Biochemist: The target is small ribosomal subunit protein bS16 from Actinomycetota. Where does this 71-residue minibinder sit on it?

Target: MAVRLRLTRVGKKKQPTYRIVAADQRSPRDGRFIEIIGTYNPRAEPSAIKVNNTAAVKWLSQGAQPSERVRKLLELSGAWAAHTTGADAPEVFQVPEPEAAPEPTSEPVSAVASGSDA

Starting binder: SYYAVIATLERTIKTLKDILKSLKKALKEGDYGDAGPEDGPQGIIDLIKDVEDHIAMLEALRARYEAAAAQ

The predicted pose of the binder on its target:
Amino acid sequence: MAVRLRLTRVGKKKQPTYRIVAADQRSPRDGRFIEIIGTYNPRAEPSAIKVNNTAAVKWLSQGAQPSERVRKLLELSGAWAAHTTGADAPEVFQVPEPEAAPEPTSEPVSAVASGSDA
Amino acid sequence: SYYAVIATLERTIKTLKDILKSLKKALKEGDYGDAGPEDGPQGIIDLIKDVEDHIAMLEALRARYEAAAAQ
Repeated sequence: MAVRLRLTRVGKKKQPTYRIVAADQRSPRDGRFIEIIGTYNPRAEPSAIKVNNTAAVKWLSQGAQPSERVRKLLELSGAWAAHTTGADAPEVFQVPEPEAAPEPTSEPVSAVASGSDA
Repeated sequence: SYYAVIATLERTIKTLKDILKSLKKALKEGDYGDAGPEDGPQGIIDLIKDVEDHIAMLEALRARYEAAAAQ
């Protein structure tokens, strides 16, 4: 079984959502898949890109071939480097996208609390 | 830190711009591949717009973090 890592559209034009999936090479592009390993929500409220790096590295180690777009996302997430060189990567990569981005001036709380690590 | 977030945003924007170039090339050449959208060129067109809008939002967000870091 030849597995591909593909970017698949699942949302409608009102809610465009994309998934990074592991799927059999012979499956239709938006047909059956084996596992969801990430999401891309270009318009969703907060986080736009989420990658399960642990799952991605697992599939890559089993010979799965990513599409060009998916490979670029895995380079961003750290999964590609983890697969090819053994570099560290977080178990889950997520681009922070808070509309409530930290205020430049930490308000009345001890300033320390504003360091809850974006 | 603000600088770590800014660095992440810069990497993300670059990645999306590279993906955007790949999508525009696929649309121009009619090569939708096994990673293409489900219904041919309209899916690619929709994704291009979504990626363009997302890049613009991330650039604005980066500017907010840069301004905050300068204060």

Structural biologist: Its two helices and their connecting loop cover a site made of a target helix, several strands and loops, and a proline-rich tail. All structures and binding outcomes here are computed, not measured. Each candidate is compared with the reference, the best design so far.

Biochemist: Suppose the binder carries p.His54Tyr. Would it be a poorer binder?

Structural biologist: Yes, it is predicted to be poorer. His54, on the binder's second helix, hydrogen-bonds to target Tyr40 and rests against Pro42 and Ala48. Tyrosine still touches Tyr40 but loses that bond and turns toward target Ser47 and Ile49. A new bond to the Ser47 backbone apparently does not compensate.

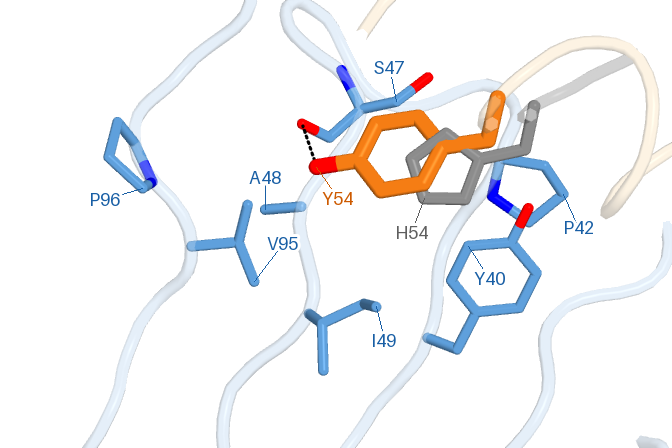
Binder edit p.His54Tyr, old side chain gray and new orange, with target residues including Tyr40, Pro42, Ser47 and Ile49 in blue. Here and below, any dashes link polar atoms that lie close in one sampled model; the text follows the consensus of the predictions, so the two can differ.

Biochemist: Does the p.Ile19Asp candidate bind more tightly than the reference?

Structural biologist: No, far less tightly, by prediction. Ile19, on the binder's first helix, nestles among target Arg69, Lys72 and Leu73. The candidate cannot be placed reliably, so its contacts are unknown. Burying a charge where a hydrophobic side chain fits is probably costly, even beside basic residues.

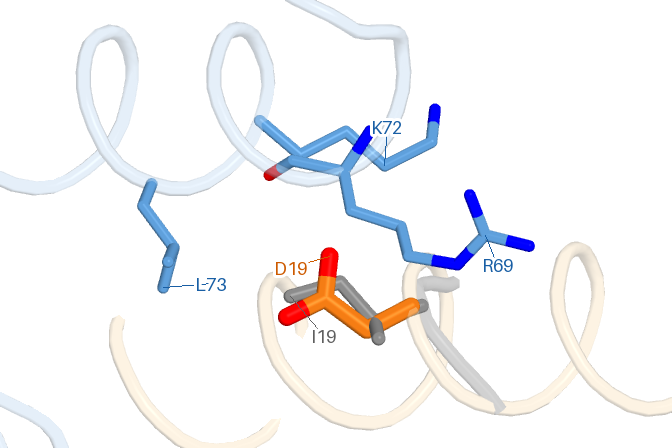
Edit p.Ile19Asp, overlaid on the reference pose, with target Arg69, Lys72 and Leu73.

Biochemist: Does p.Asp50Phe weaken the interaction?

Structural biologist: No, the modelled interaction is essentially unaffected. Binder Asp50, in the second helix, hydrogen-bonds to target Tyr18 and forms a salt bridge with Arg43. Phenylalanine instead lies across target Pro16, Thr17, Tyr18, Tyr40 and Pro42, so broader packing may offset the lost polar bonds.

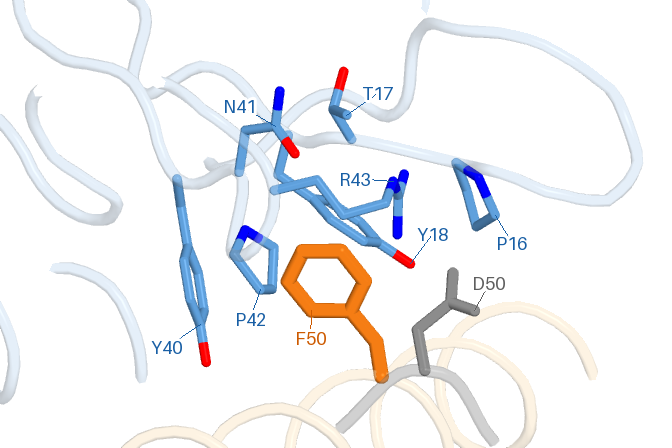
Edit p.Asp50Phe with target Pro16, Tyr18, Tyr40, Pro42 and Arg43.

Biochemist: Would p.Arg64Asn make it a poorer binder?

Structural biologist: No, it is expected to be about as good. Arg64, late in the binder's second helix, only grazes target Ala101, and asparagine finds no lasting partner. There seems little to lose.

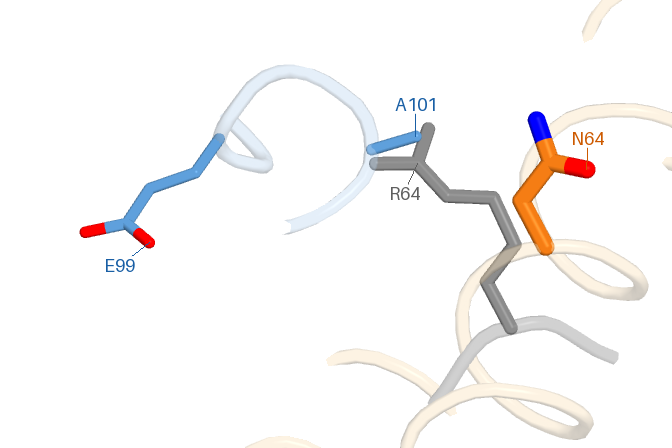
Edit p.Arg64Asn with target Glu99 and Ala101.

Biochemist: Does p.Tyr65Phe give tighter binding than the reference?

Structural biologist: No, predicted binding is about as tight. Either ring at this second-helix position lies against target Ala101 and Pro102, suggesting the hydroxyl is dispensable. The pose shifts, and binder Arg11 stops leaning on target Leu76, without evident cost.

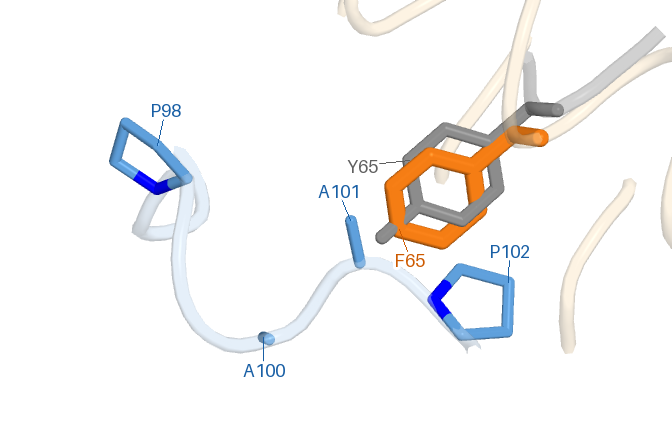
Edit p.Tyr65Phe with target Pro98, Ala100, Ala101 and Pro102.

Biochemist: Does p.Ser22Asp loosen the interaction?

Structural biologist: No, computed binding hardly changes. Binder Ser22, in the first helix, hydrogen-bonds to target Glu68. Aspartate forms a salt bridge with target Arg69 but also sits against that glutamate, so attraction and repulsion may cancel.

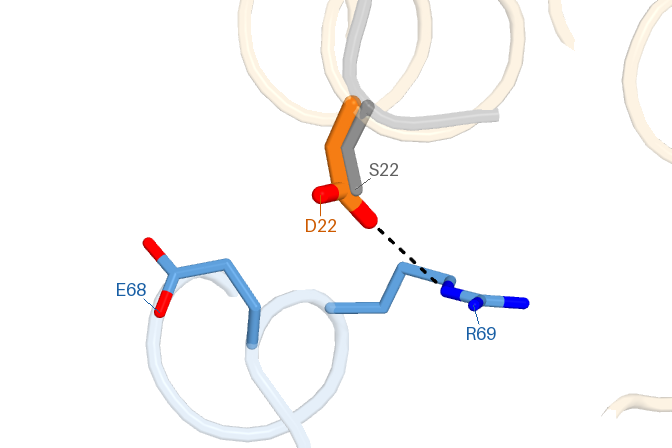
Edit p.Ser22Asp with target Glu68 and Arg69.

Biochemist: Suppose p.Ala35Ile is present. Would binding suffer?

Structural biologist: No, it is predicted to stay about the same. Ala35, in the binder's loop, brushes target Leu7 and Arg69. The larger isoleucine settles against Leu7, but that hydrophobic contact apparently adds little.

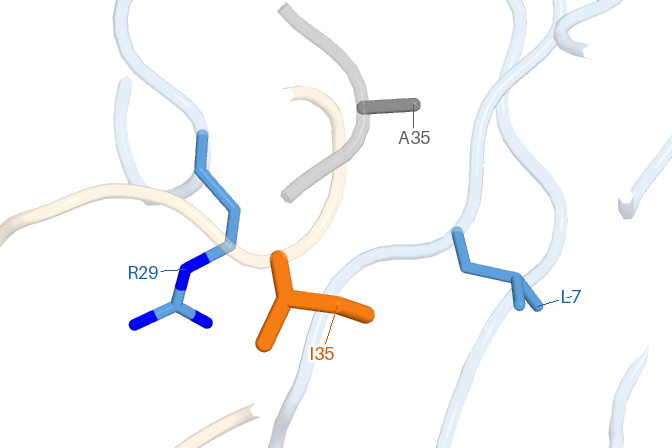
Edit p.Ala35Ile, the old binder overlaid on the new pose, with target Leu7 and Arg29.

Biochemist: Does the p.Glu38Gly candidate hold the target more tightly?

Structural biologist: No, just as tightly in the prediction. Glu38, in the binder's loop, lies close to the like charge of target Asp30. Glycine removes both repulsion and contact, perhaps an even trade. Elsewhere, binder Val5 meets target Pro98.

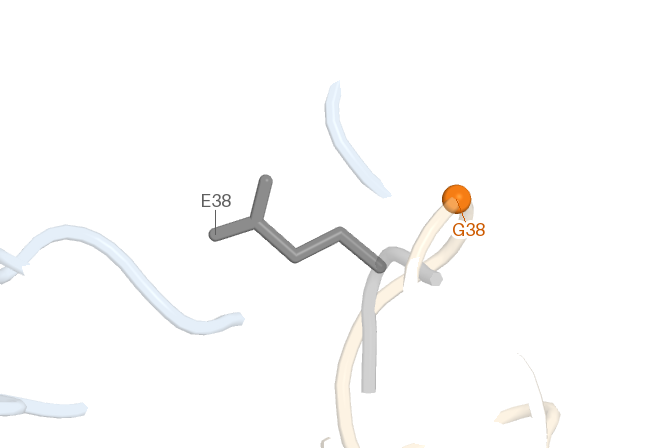
Edit p.Glu38Gly, the old binder overlaid on the new pose, with no target residue near enough to draw.

Biochemist: Does p.Arg64Glu weaken the interaction?

Structural biologist: Yes, predicted binding is far weaker, and no dependable pose emerges. Losing arginine's faint contact with target Ala101 cannot explain that, since asparagine is tolerated here. The new negative charge might repel the target's acidic tail around Glu99, but that is uncertain.

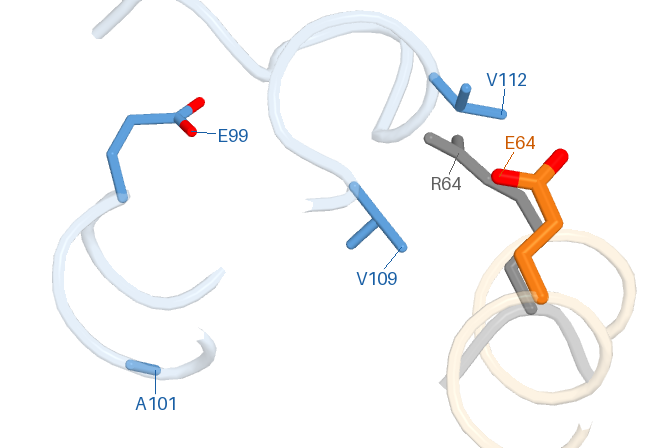
Edit p.Arg64Glu with target Glu99, Ala101, Val109 and Val112.

Biochemist: With p.Tyr32Trp, would the binder be poorer?

Structural biologist: No, it is modelled as about equally good. Neither aromatic side chain at this loop position keeps in contact with the target, so the larger ring presumably has nothing to grip.

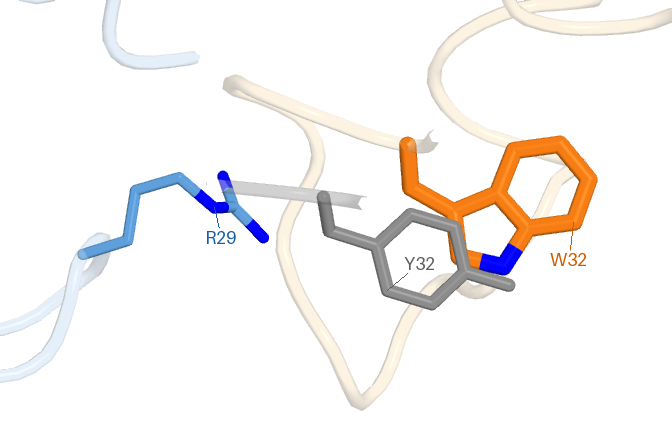
Edit p.Tyr32Trp with target Arg29.

Biochemist: Does the p.Thr12Ile candidate bind more tightly than the reference?

Structural biologist: Yes, it is predicted to bind more tightly, and it replaces the starting design as the reference. Thr12, on the binder's first helix, only skims target Ile49, Leu76 and Val95. Isoleucine packs against Val95, and exchanging a hydroxyl for hydrocarbon probably suits this nonpolar patch. Binder Val5 also meets target Pro98, and binder Asp39 forms a salt bridge with target Arg29.

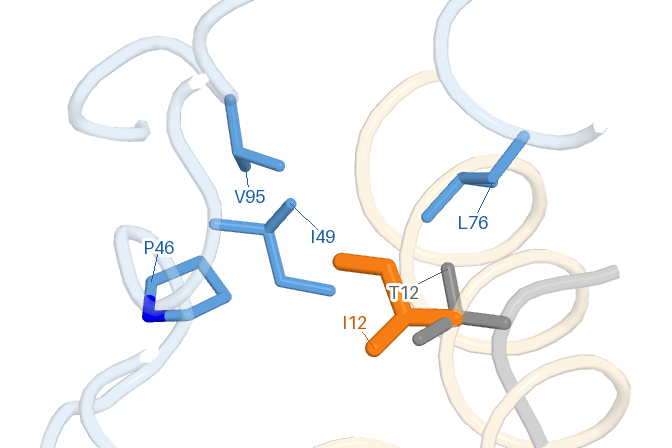
Edit p.Thr12Ile with target Pro46, Ile49, Leu76 and Val95.

Biochemist: Does p.Thr15Gln weaken the interaction?

Structural biologist: Yes, it greatly weakens the computed interaction. Binder Thr15, a helical turn further along, fits against target Lys72 and Leu76. Glutamine keeps only Leu76, and binder Arg11 loses its hydrogen bond to that residue's backbone. The longer side chain may fit poorly between the helices, despite new contacts elsewhere.

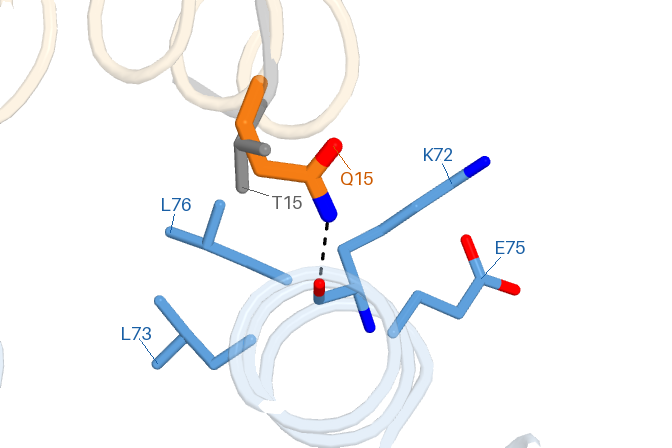
Edit p.Thr15Gln with target Lys72, Leu73, Glu75 and Leu76.

Biochemist: Suppose p.Gly33Glu is added. Would that be a poorer binder?

Structural biologist: No, a better one by prediction, and the edit joins p.Thr12Ile in the reference. Gly33, in the binder's loop, has no stable contact, whereas glutamate forms a salt bridge with target Arg4 and touches Ser67. Binder Ser22 and Asp31 gain bonds to target Arg69, and binder Asp34 bonds to the backbone of target Leu7. This network plausibly outweighs the losses, which include binder Asp39's bridge to target Arg29.

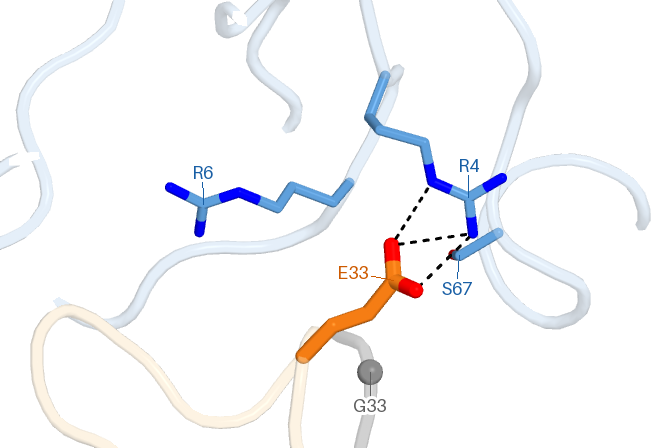
Edit p.Gly33Glu, the old binder overlaid on the new pose, with target Arg4, Arg6 and Ser67.

Biochemist: Does p.Arg11Val tighten binding relative to that reference?

Structural biologist: No, expected binding is much the same. Arg11, on the binder's first helix, lies along target Leu76 and hydrogen-bonds to its backbone. Valine scarcely reaches Leu76, which suggests that bond is dispensable and that its loss alone does not explain p.Thr15Gln.

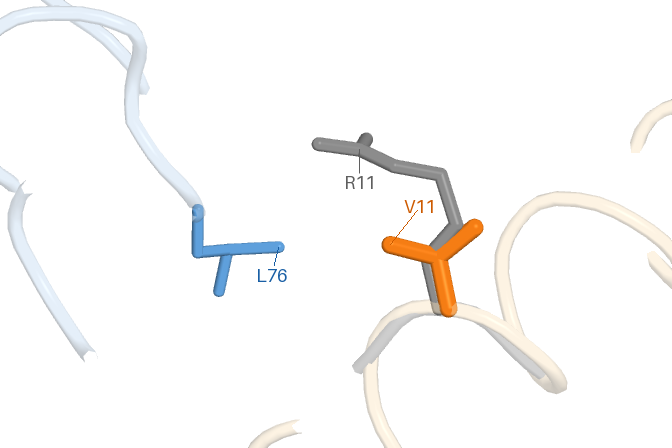
Edit p.Arg11Val with target Leu76.

Biochemist: Does p.Glu33Pro weaken the interaction?

Structural biologist: Yes, the modelled interaction weakens. Proline gives up the bridge to target Arg4 and the contact with Ser67, and merely grazes Arg69. Binder Asp31 also loses its bridge to target Arg69. The missing charge is a likely cause, though proline may also constrain the loop.

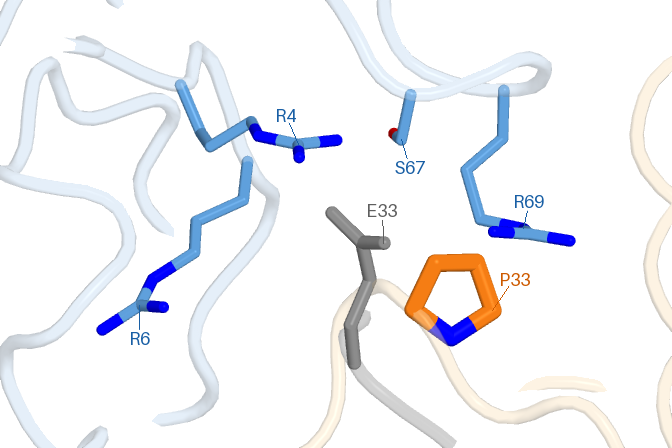
Edit p.Glu33Pro with target Arg4, Arg6, Ser67 and Arg69.

Biochemist: Would the binder be poorer with p.His54Phe?

Structural biologist: Yes, it is predicted to be far poorer. Phenylalanine cannot make histidine's hydrogen bond to target Tyr40 and, like tyrosine, leaves target Pro42 for Ser47 and Ile49. Binder Leu16 loses touch with Tyr40 in both candidates. Together they suggest that this spot needs histidine's small, polar ring.

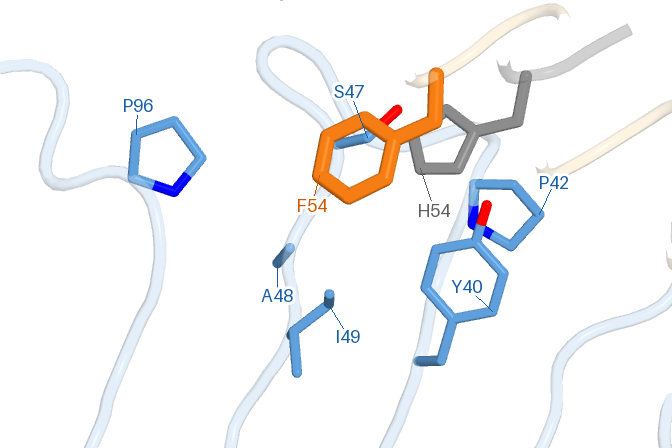
Edit p.His54Phe with target Tyr40, Pro42, Ser47 and Ile49.

Biochemist: Does the p.Glu33Asp candidate bind more tightly than the reference?

Structural biologist: No, about as tightly, as computed. The shorter aspartate loses the contact with target Ser67 but keeps the salt bridge with Arg4. Set beside glycine and proline, that suggests charge matters more than length here.

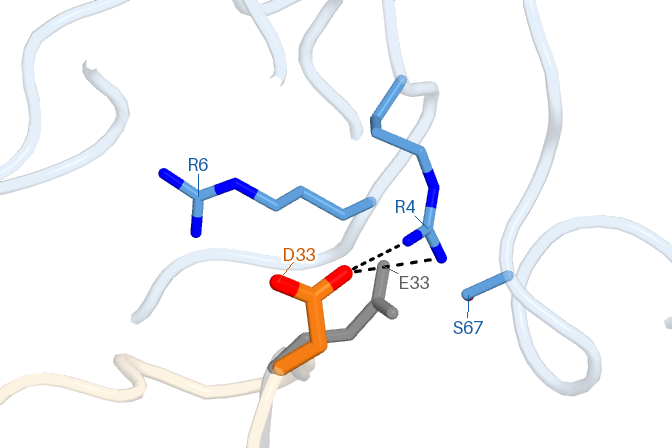
Edit p.Glu33Asp with target Arg4, Arg6 and Ser67.

Biochemist: Is the interaction weaker with p.Arg11Tyr?

Structural biologist: No, predicted binding is essentially unchanged. Tyrosine still rests on target Leu76, while the hydrogen bond moves from that residue's backbone to that of Glu75. As with valine, the position appears permissive.

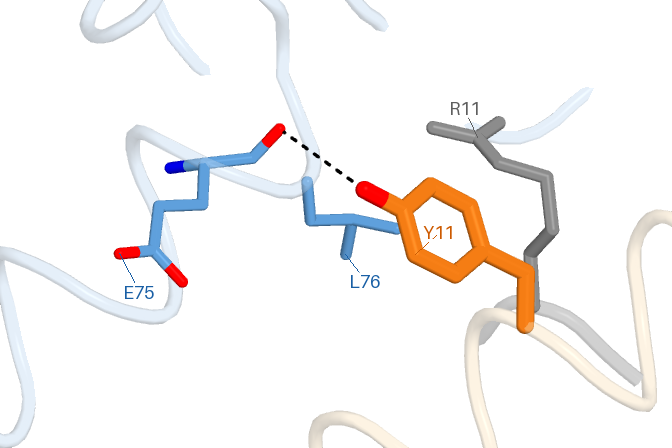
Edit p.Arg11Tyr with target Glu75 and Leu76.

Biochemist: Suppose p.Gly36Lys is present. Would binding be poorer?

Structural biologist: No, it is expected to be about as good. Gly36, in the binder's loop, just brushes target Arg9, and lysine makes no persistent contact. Binder Asp46 loses its bridge to Arg9 while binder His54 gains a bond to the backbone of target Ala44, possibly balancing out.

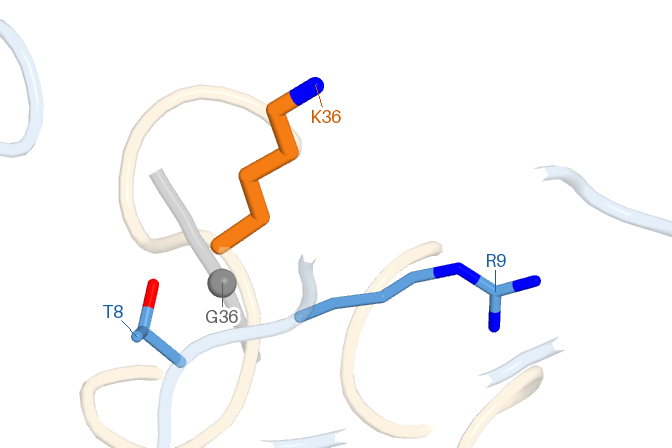
Edit p.Gly36Lys with target Thr8 and Arg9.

Biochemist: Which design is best overall?

Structural biologist: The one carrying p.Thr12Ile/p.Gly33Glu. It is predicted to bind far better than the start, and its interface is modelled with confidence.

Final binder: SYYAVIATLERIIKTLKDILKSLKKALKEGDYEDAGPEDGPQGIIDLIKDVEDHIAMLEALRARYEAAAAQ

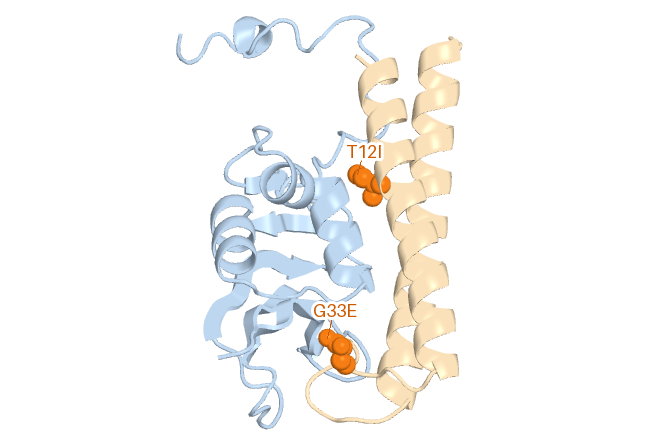
The final complex, target pale blue and binder pale orange, with the p.Thr12Ile/p.Gly33Glu side chains as orange spheres.

Biochemist: So what does this target want from a binder?

Structural biologist: The predictions favor close packing along the binder's first helix: isoleucine at 12 against target Val95, compact threonine at 15 against target Lys72 and Leu76, and hydrophobic isoleucine at 19 against target Arg69, Lys72 and Leu73. They also favor an acid at loop position 33, facing target Arg4, and histidine at 54, hydrogen-bonded to target Tyr40.

Binder positions 11, 22, 32, 35, 36, 38, 50 and 65 tolerate the edits tried, without predicted gain. The predictions argue against aspartate at 19, glutamine at 15, proline at 33, tyrosine or phenylalanine at 54, and glutamate at 64, near the target's acidic tail.